# Mutating a nanobody against a winged helix-turn-helix protein

The target is a winged helix-turn-helix domain-containing protein from an uncultured Acetatifactor species, possibly just one domain of it.

Target sequence: MSCWCVLKRNECSQNVYRMDNVAIHEKEHMVLLDGNPVELKPMEYSLLLMLVRHPNMVFSREQLLQEVWGDRYFGETRTVDNHIAILRKKLNWSEKIVTVHRVGYKLEVR

Starting nanobody (VHH) sequence: QVQLVESGGGLVQAEGSLRLSCLVSGDISGPVSMGWYRQAPGKQREFVARIGIFGKIDYADSVRGRFTISKDNSKKTLYLQMGSLQPEDTAVYYCRLLYRGDYWGQGTQVTVSS

The predicted pose of the binder on its target:
């Protein structure tokens, strides 16, 4: 399982994940929105990759903290909310990254 | 509601072994992450081992190769097999479960004498 195919009509090619208008070139650590580079800070990129690797899966904030920030991070869950807000804005994904009330977040795909 | 009860702690001589258990009770209908943390007197709580929501196991460098985390889903129990114990492993060990919330047990004392 070395290549992840992300939903819809998105193509799966070596080292590239595609979802709608976003492409992730994993080897280059590069994210493209409509073909244009988007600058993501390291933790923003890591959170995006976690969501893209597990579409339609609901993650609690605590689960995201552990999986993305690590087992030694004891910071506030608001950190997750802030990073989700940034991803929604930078990728124009306000409708793709869904808040599941009282549970957490998911990346919704068909 | 989810509850965690640790057991198996105690006094053991250096190079000895102990097995900790963490019994999980309550309704769980989705993936969980489970792990062990420890806190020595005067220190911050630190990570020991975990089984993530995808089954991936990770260990703190200080215990890698000496401790083994495992679980038995039929018994709803998480285990920590601790071998080659050293005085530096002396701490209160806590079971942690991440589900729709962050749950901790009350802790079990492990004391390693030299």
């Amino acid at each position: 399982m070395s290549c992840w195919c992300v939903l819809k009509r998105n193509e799966c090619s070596q080292n590239v994940y595609r979802m709608d208008n976003v492409a992730i070139h994993e080897k280059e650590h590069m994210v493209l929105l409509d073909g244009n580079p988007v600058e993501l800070k390291p933790m923003e990129y890591s959170l995006l990759l976690m969501l893209v690797r597990h579409p339609n899966m609901v993650f609690s904030r605590e689960q995201l903290l552990q999986e993305v920030w690590g087992d030694r991070y004891f910071g506030e869950t608001r950190t997750v909310d802030n990073h989700i807000a940034i991803l929604r804005k930078k990728l124009n994904w306000s409708e793709k990254i869904v808040t599941v009330h009282r549970v957490g977040y998911k990346l919704e795909v068909r | 509601q989810v509850q965690l009860v640790e057991s198996g702690g105690g006094l053991v001589q250096a190079e000895g072994s102990l097995r900790l258990s963490c019994l999980v009770s309550g309704d769980i209908s989705g993936p969980v992450s489970m792990g062990w943390y420890r806190q020595a007197p005067g220190k911050q709580r630190e990570f020991v081992a975990r089984i993530g929501i995808f089954g991936k196991i990770d260990y703190a460098d200080s215990v890698r190769g000496r401790f083994t985390i495992s679980k038995d889903n039929s018994k709803k129990t998480l285990y920590l097999q601790m071998g080659s114990l050293q005085p530096e492993d002396t701490a209160v060990y806590y079971c942690r479960l991440l589900y729709r919330g962050d749950y901790w047990g009350q802790g079990t004392q492990v004391t390693v004498s030299s």

The site centres on the target's helical stretch from E62 to E67. On one side lie its loop residues H54, M57, F59 and S60, on the other its G70 to F74 loop, with strand residue V103 also within reach. The binder approaches with all three CDRs and framework residues Y37 and F47. Numbering is sequential along each chain and follows no antibody scheme.

All structures and binding changes here are computed, and none has been checked by measurement. Each step mutates the running best and is compared with it.

## Step 1: S33L and F54V

Mutating S to L at position 33 and F to V at position 54 is predicted to weaken binding. In CDR1, S33 hydrogen-bonds to target Q66, whereas leucine can only rest against it. In CDR2, F54 lies across target M50, H54, M57 and F59, of which valine reaches just H54. Either loss could be responsible, and the starting design remains the running best.

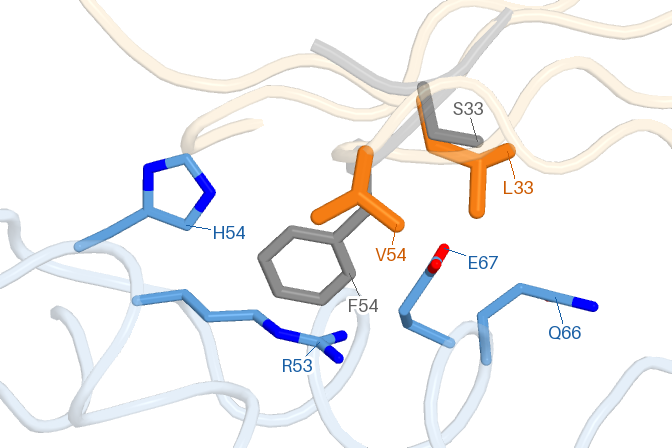
S33L and F54V near target H54 and Q66, with the old binder overlaid on the new pose, old side chains gray, new ones orange and target residues blue. Each close-up shows one of several predicted models, with close polar atoms joined by dashes; the text counts only contacts that most of the models share.

## Step 2: F54Y

With F to Y at position 54, predicted affinity falls sharply. The binder no longer has a reliable placement, so its new contacts cannot be read. Tyrosine adds only a hydroxyl, which may be poorly accommodated among the target's methionines and aromatic rings.

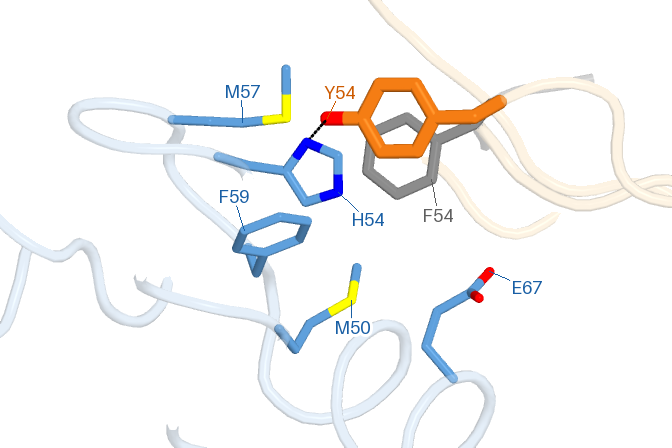
F54Y with target M50, H54, M57, F59 and E67.

## Step 3: L98K and Y99L

L to K at position 98 and Y to L at position 99 are predicted to weaken binding greatly, leaving the pose uncertain. In CDR3, L98 sits against target E62, Q63 and Q66, while Y99 makes backbone hydrogen bonds with target S60 and Q63. Leucine could in principle keep those bonds, so the contacts offer no clear cause.

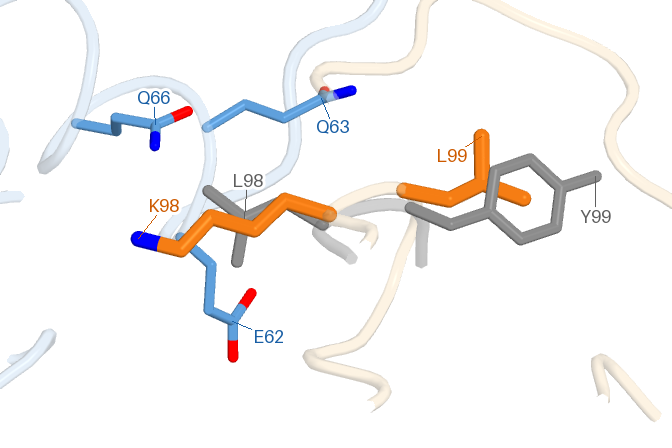
L98K and Y99L beside target E62, Q63 and Q66.

## Step 4: I53L and L98R

Predicted affinity rises with I to L at position 53 and L to R at position 98. L53 keeps isoleucine's contacts with target F59, Q63 and E67, adding M57 and a backbone hydrogen bond with E67. R98 still lies along target E62 and Q66 and now forms a salt bridge with D71. A long, positive side chain plausibly suits this acidic surface, though the two mutations cannot be credited separately. Both enter the running best.

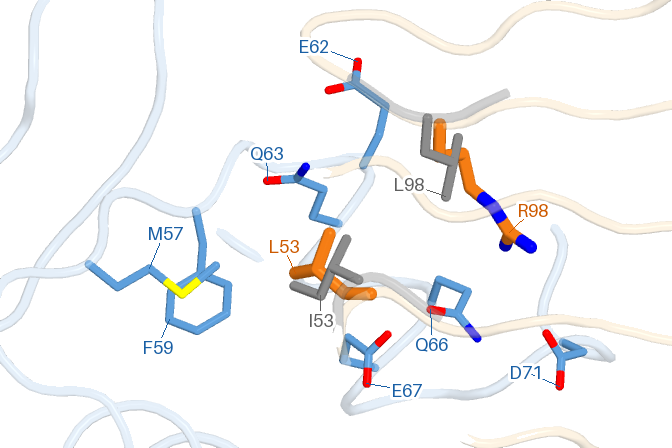
I53L and L98R among target M57, F59, E62, Q63, Q66, E67 and D71.

## Step 5: Y59R

Y to R at position 59 is predicted to weaken binding. The binder's Y59 only grazes target R72, and arginine finds no lasting partner. Binder L53 also loses target M57. Repulsion from R72 or a disturbance of CDR2 could contribute, but the contacts establish neither.

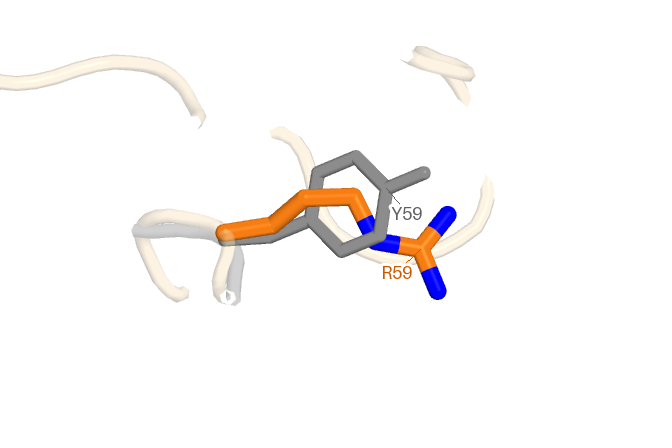
Y59R, with no target residue near enough to be drawn.

## Step 6: L53N and Y99H

Combining L to N at position 53 with Y to H at position 99 brings a steep fall in predicted affinity, and no dependable pose emerges. A small amide is probably a poor substitute for leucine against target M57 and F59. Histidine may also unsettle the binder backbone that bonds to target S60.

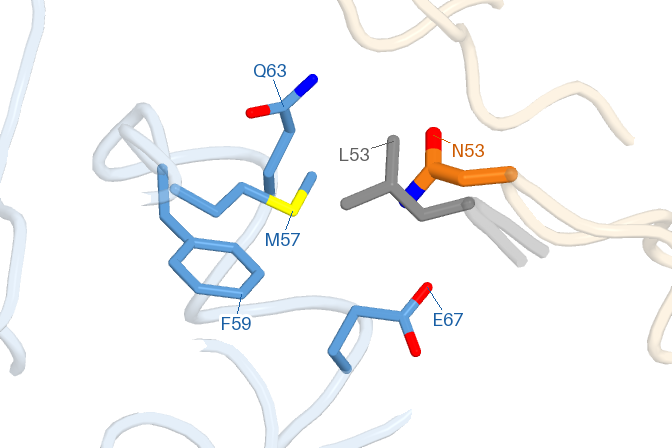
L53N, overlaid on the earlier pose, near target M57, F59, Q63 and E67.

## Step 7: S33V and D102Y

S to V at position 33 and D to Y at position 102 are predicted to weaken binding severely, with the binder's position unresolved. Valine lacks the hydroxyl that bonds to target Q66, and tyrosine adds bulk where D102 just brushes target E62. Removing an acid near a glutamate looks sensible, but any benefit is hidden in this pair.

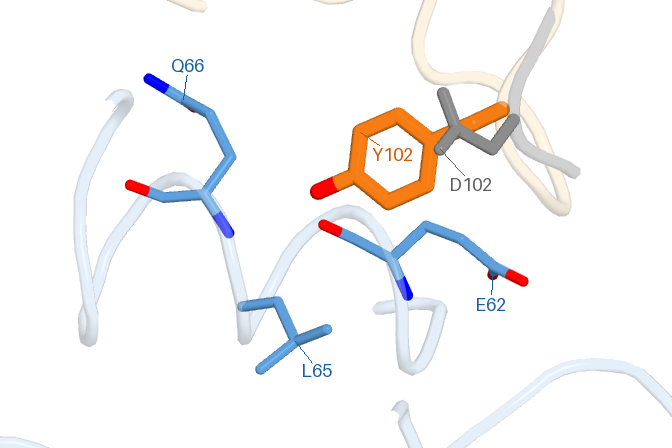
D102Y, overlaid on the earlier pose, near target E62, L65 and Q66.

## Step 8: G52K and Y59R

Predicted affinity falls with G to K at position 52 and Y to R at position 59. G52 skims target Q66 and E67, lysine merely skims E67, and R59 again has no steady partner. Elsewhere, binder R50 gains a salt bridge with target E67, and R98 switches its bridge from D71 to E62. Binder Y37 gains a hydrogen bond to target D71 but leaves F74, and L53 leaves Q63. Since Y59R is unfavorable alone, lysine need not be the cause.

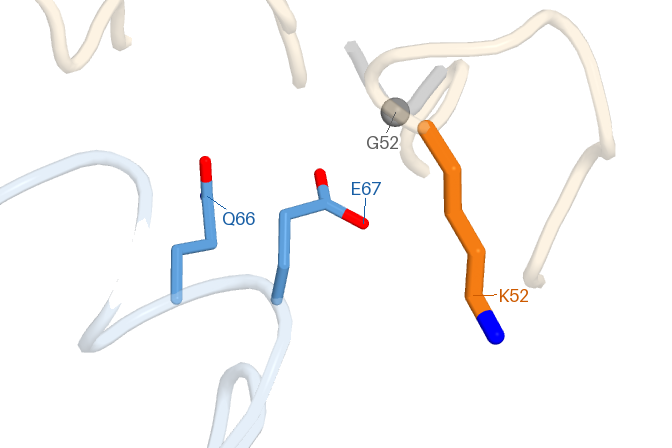
G52K beside target Q66 and E67.

## Step 9: P31Y and S33A

P to Y at position 31 and S to A at position 33 leave predicted affinity about the same. Position 31 keeps its backbone hydrogen bond with target Q63, while alanine touches Q66 without serine's hydrogen bond. The pose shifts: binder G30 and V32 engage target Q63, and V32 also E62, but Y37 loses D71 and F74, and F47 loses D71. The CDR1 gains seem to offset the framework losses, and the running best is unchanged.

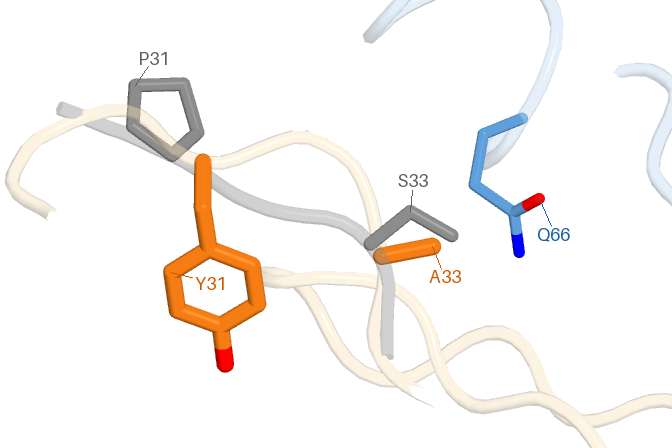
P31Y and S33A near target Q66, with the old binder overlaid on the new pose.

## Step 10: G52R

G to R at position 52 is predicted to weaken binding drastically, and the complex cannot be modelled with confidence. Target E67 offers a complementary charge, but arginine may be too bulky for the space beside it and Q66.

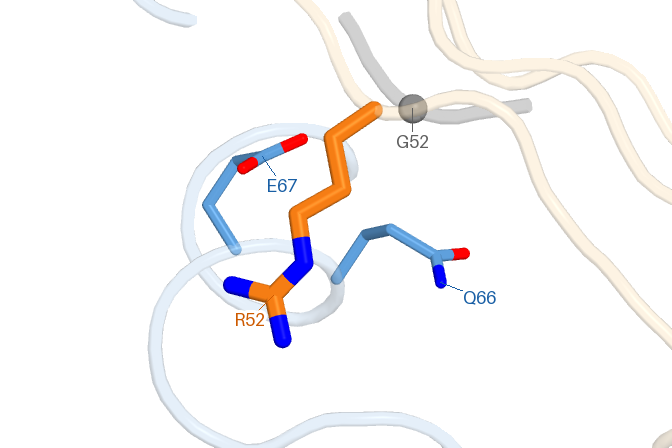
G52R beside target Q66 and E67.

## Step 11: F54S and R98K

Predicted affinity drops far with F to S at position 54 and R to K at position 98, and the pose becomes unreliable. Serine cannot cover target H54, M57 and F59 as the ring does. Lysine retains the charge that pairs with target D71, but lacks arginine's broad hydrogen-bonding group. Either could matter.

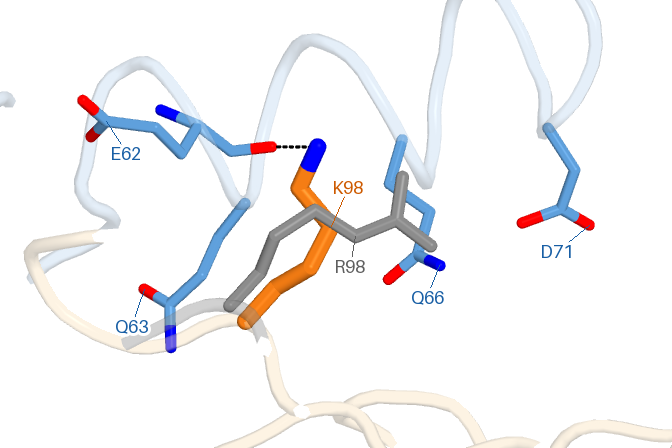
R98K with target E62, Q63, Q66 and D71.

## Step 12: F54L

F to L at position 54 is predicted to weaken binding greatly, giving no trustworthy placement. Leucine is still hydrophobic, so the target's H54, M57 and F59 patch seems to favor phenylalanine's flat shape as well. Size alone is no explanation, since the smaller valine retains a pose in step 1, in a different background.

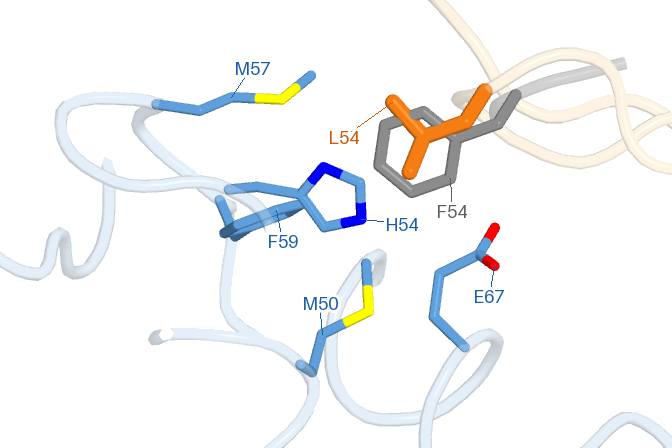
F54L with target M50, H54, M57, F59 and E67.

## Step 13: L53I and F54Y

With L to I at position 53 and F to Y at position 54, predicted affinity falls heavily and the binding mode is uncertain. Isoleucine is the starting residue and can contact target F59, Q63 and E67. Tyrosine is the likelier cause, given step 2.

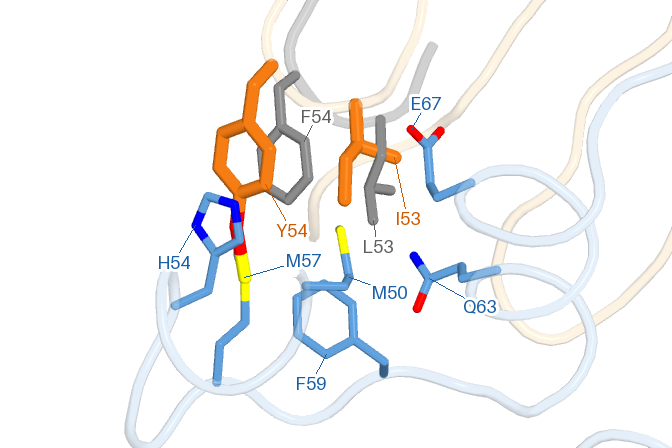
L53I and F54Y among target M50, H54, M57, F59, Q63 and E67.

## Step 14: G52K and L53Q

G to K at position 52 and L to Q at position 53 produce a large fall in predicted affinity, with no settled pose. K52 is compatible with a pose in step 8, so suspicion falls on the polar glutamine facing target M57 and F59, although it is not isolated here.

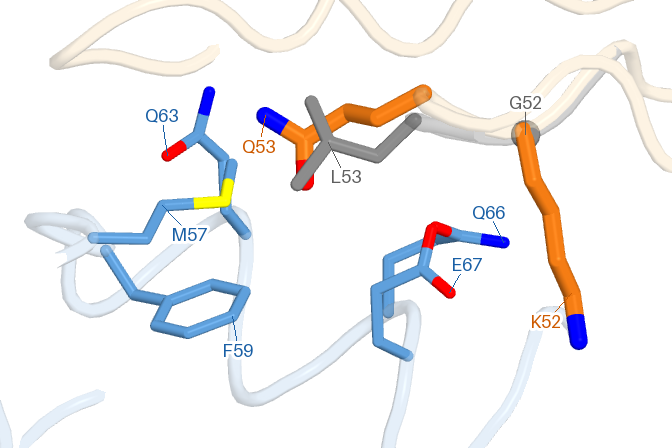
G52K and L53Q, overlaid on the earlier pose, near target M57, F59, Q63, Q66 and E67.

## Step 15: G52N

G to N at position 52 is predicted to strengthen binding greatly. Where glycine makes only glancing contact, asparagine lies against target E67 and hydrogen-bonds to it. Neighboring L53 gives up its own backbone bond with E67 and its contact with Q63. A short amide apparently meets the glutamate in a way that the longer lysine and arginine do not. N52 joins the running best.

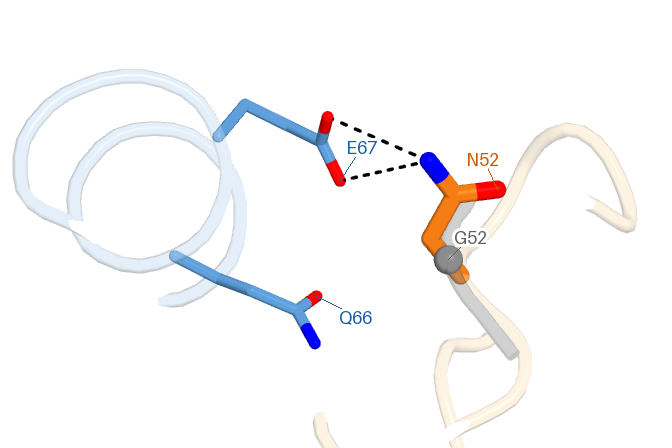
G52N beside target Q66 and E67.

## Step 16: R98Y and G101K

Predicted affinity falls steeply with R to Y at position 98 and G to K at position 101, and the binder's placement is in doubt. Tyrosine removes a positive side chain lying along target E62 and Q66. G101 scarcely reaches E62, but its flexibility may help CDR3 turn. The two effects cannot be separated.

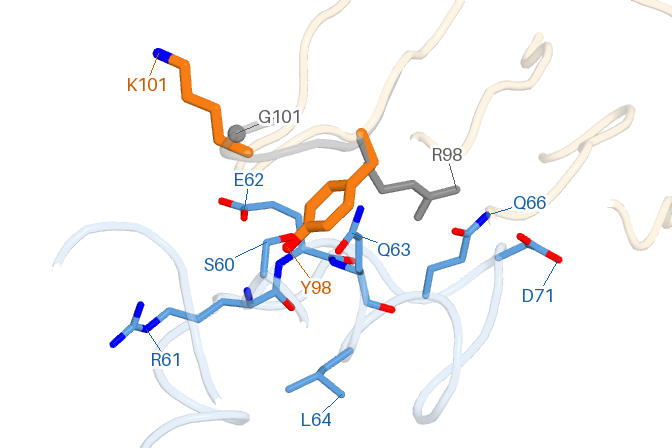
R98Y and G101K, overlaid on the earlier pose, near target S60 to L64, Q66 and D71.

## Step 17: D58A and R100L

D to A at position 58 and R to L at position 100 are predicted to strengthen binding. Alanine removes a negative charge close to target D71 and makes little contact itself. Leucine keeps arginine's contact with target V103, a natural hydrophobic pairing. Binder L53 regains target Q63, and R98 forms a salt bridge with E62, although binder D102 now sits close to that same acid. Either mutation could supply the gain, and both are kept.

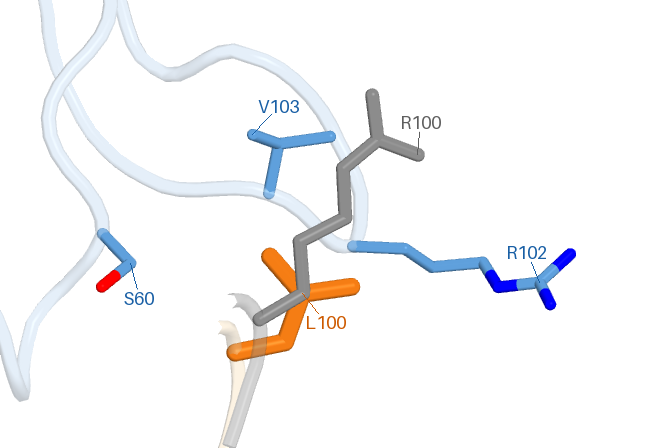
R100L with target S60, R102 and V103.

## The final design

The best design overall carries G52N, I53L, D58A, L98R and R100L. Its predicted affinity is far above that of the start, and its interface is modelled with confidence.

Final sequence: QVQLVESGGGLVQAEGSLRLSCLVSGDISGPVSMGWYRQAPGKQREFVARINLFGKIAYADSVRGRFTISKDNSKKTLYLQMGSLQPEDTAVYYCRLRYLGDYWGQGTQVTVSS

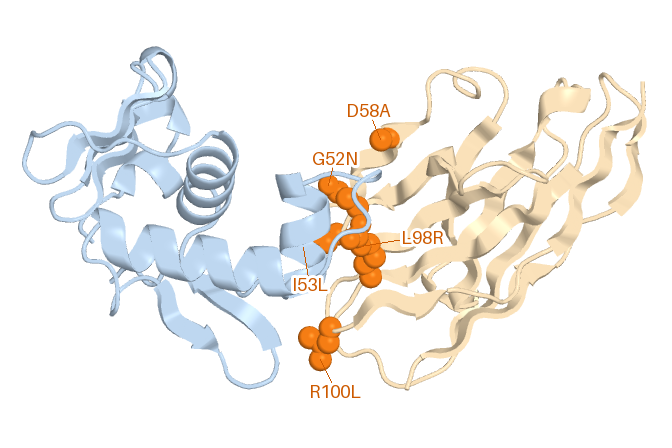
The final complex, with the target pale blue, the binder pale orange and side chains that differ from the start as orange spheres.

## What this target wants

The predictions favor a CDR2 with a short hydrogen-bonding amide at 52 for target E67, an aliphatic residue at 53 against F59, and phenylalanine at 54 over H54, M57 and F59. In CDR3 they favor arginine at 98 near target E62 and leucine at 100 against V103, with a neutral residue at 58 opposite D71, though these arrive in pairs.

Binder R50 bridges to target D71, while Y37, F47 and W104 contact the D71 to F74 stretch. None of these is mutated, so their preferences are untested. The backbones of binder P31 and Y99 bond to target Q63 and S60, and S33 bonds to Q66, though alanine is tolerated there alongside Y31.

The clearest things to avoid are replacing binder F54, even conservatively, and putting arginine at 52 or 59. On evidence from paired mutations only, the predictions also disfavor polar residues at 53, leucine or valine at 33, lysine or tyrosine at 98, and replacing Y99.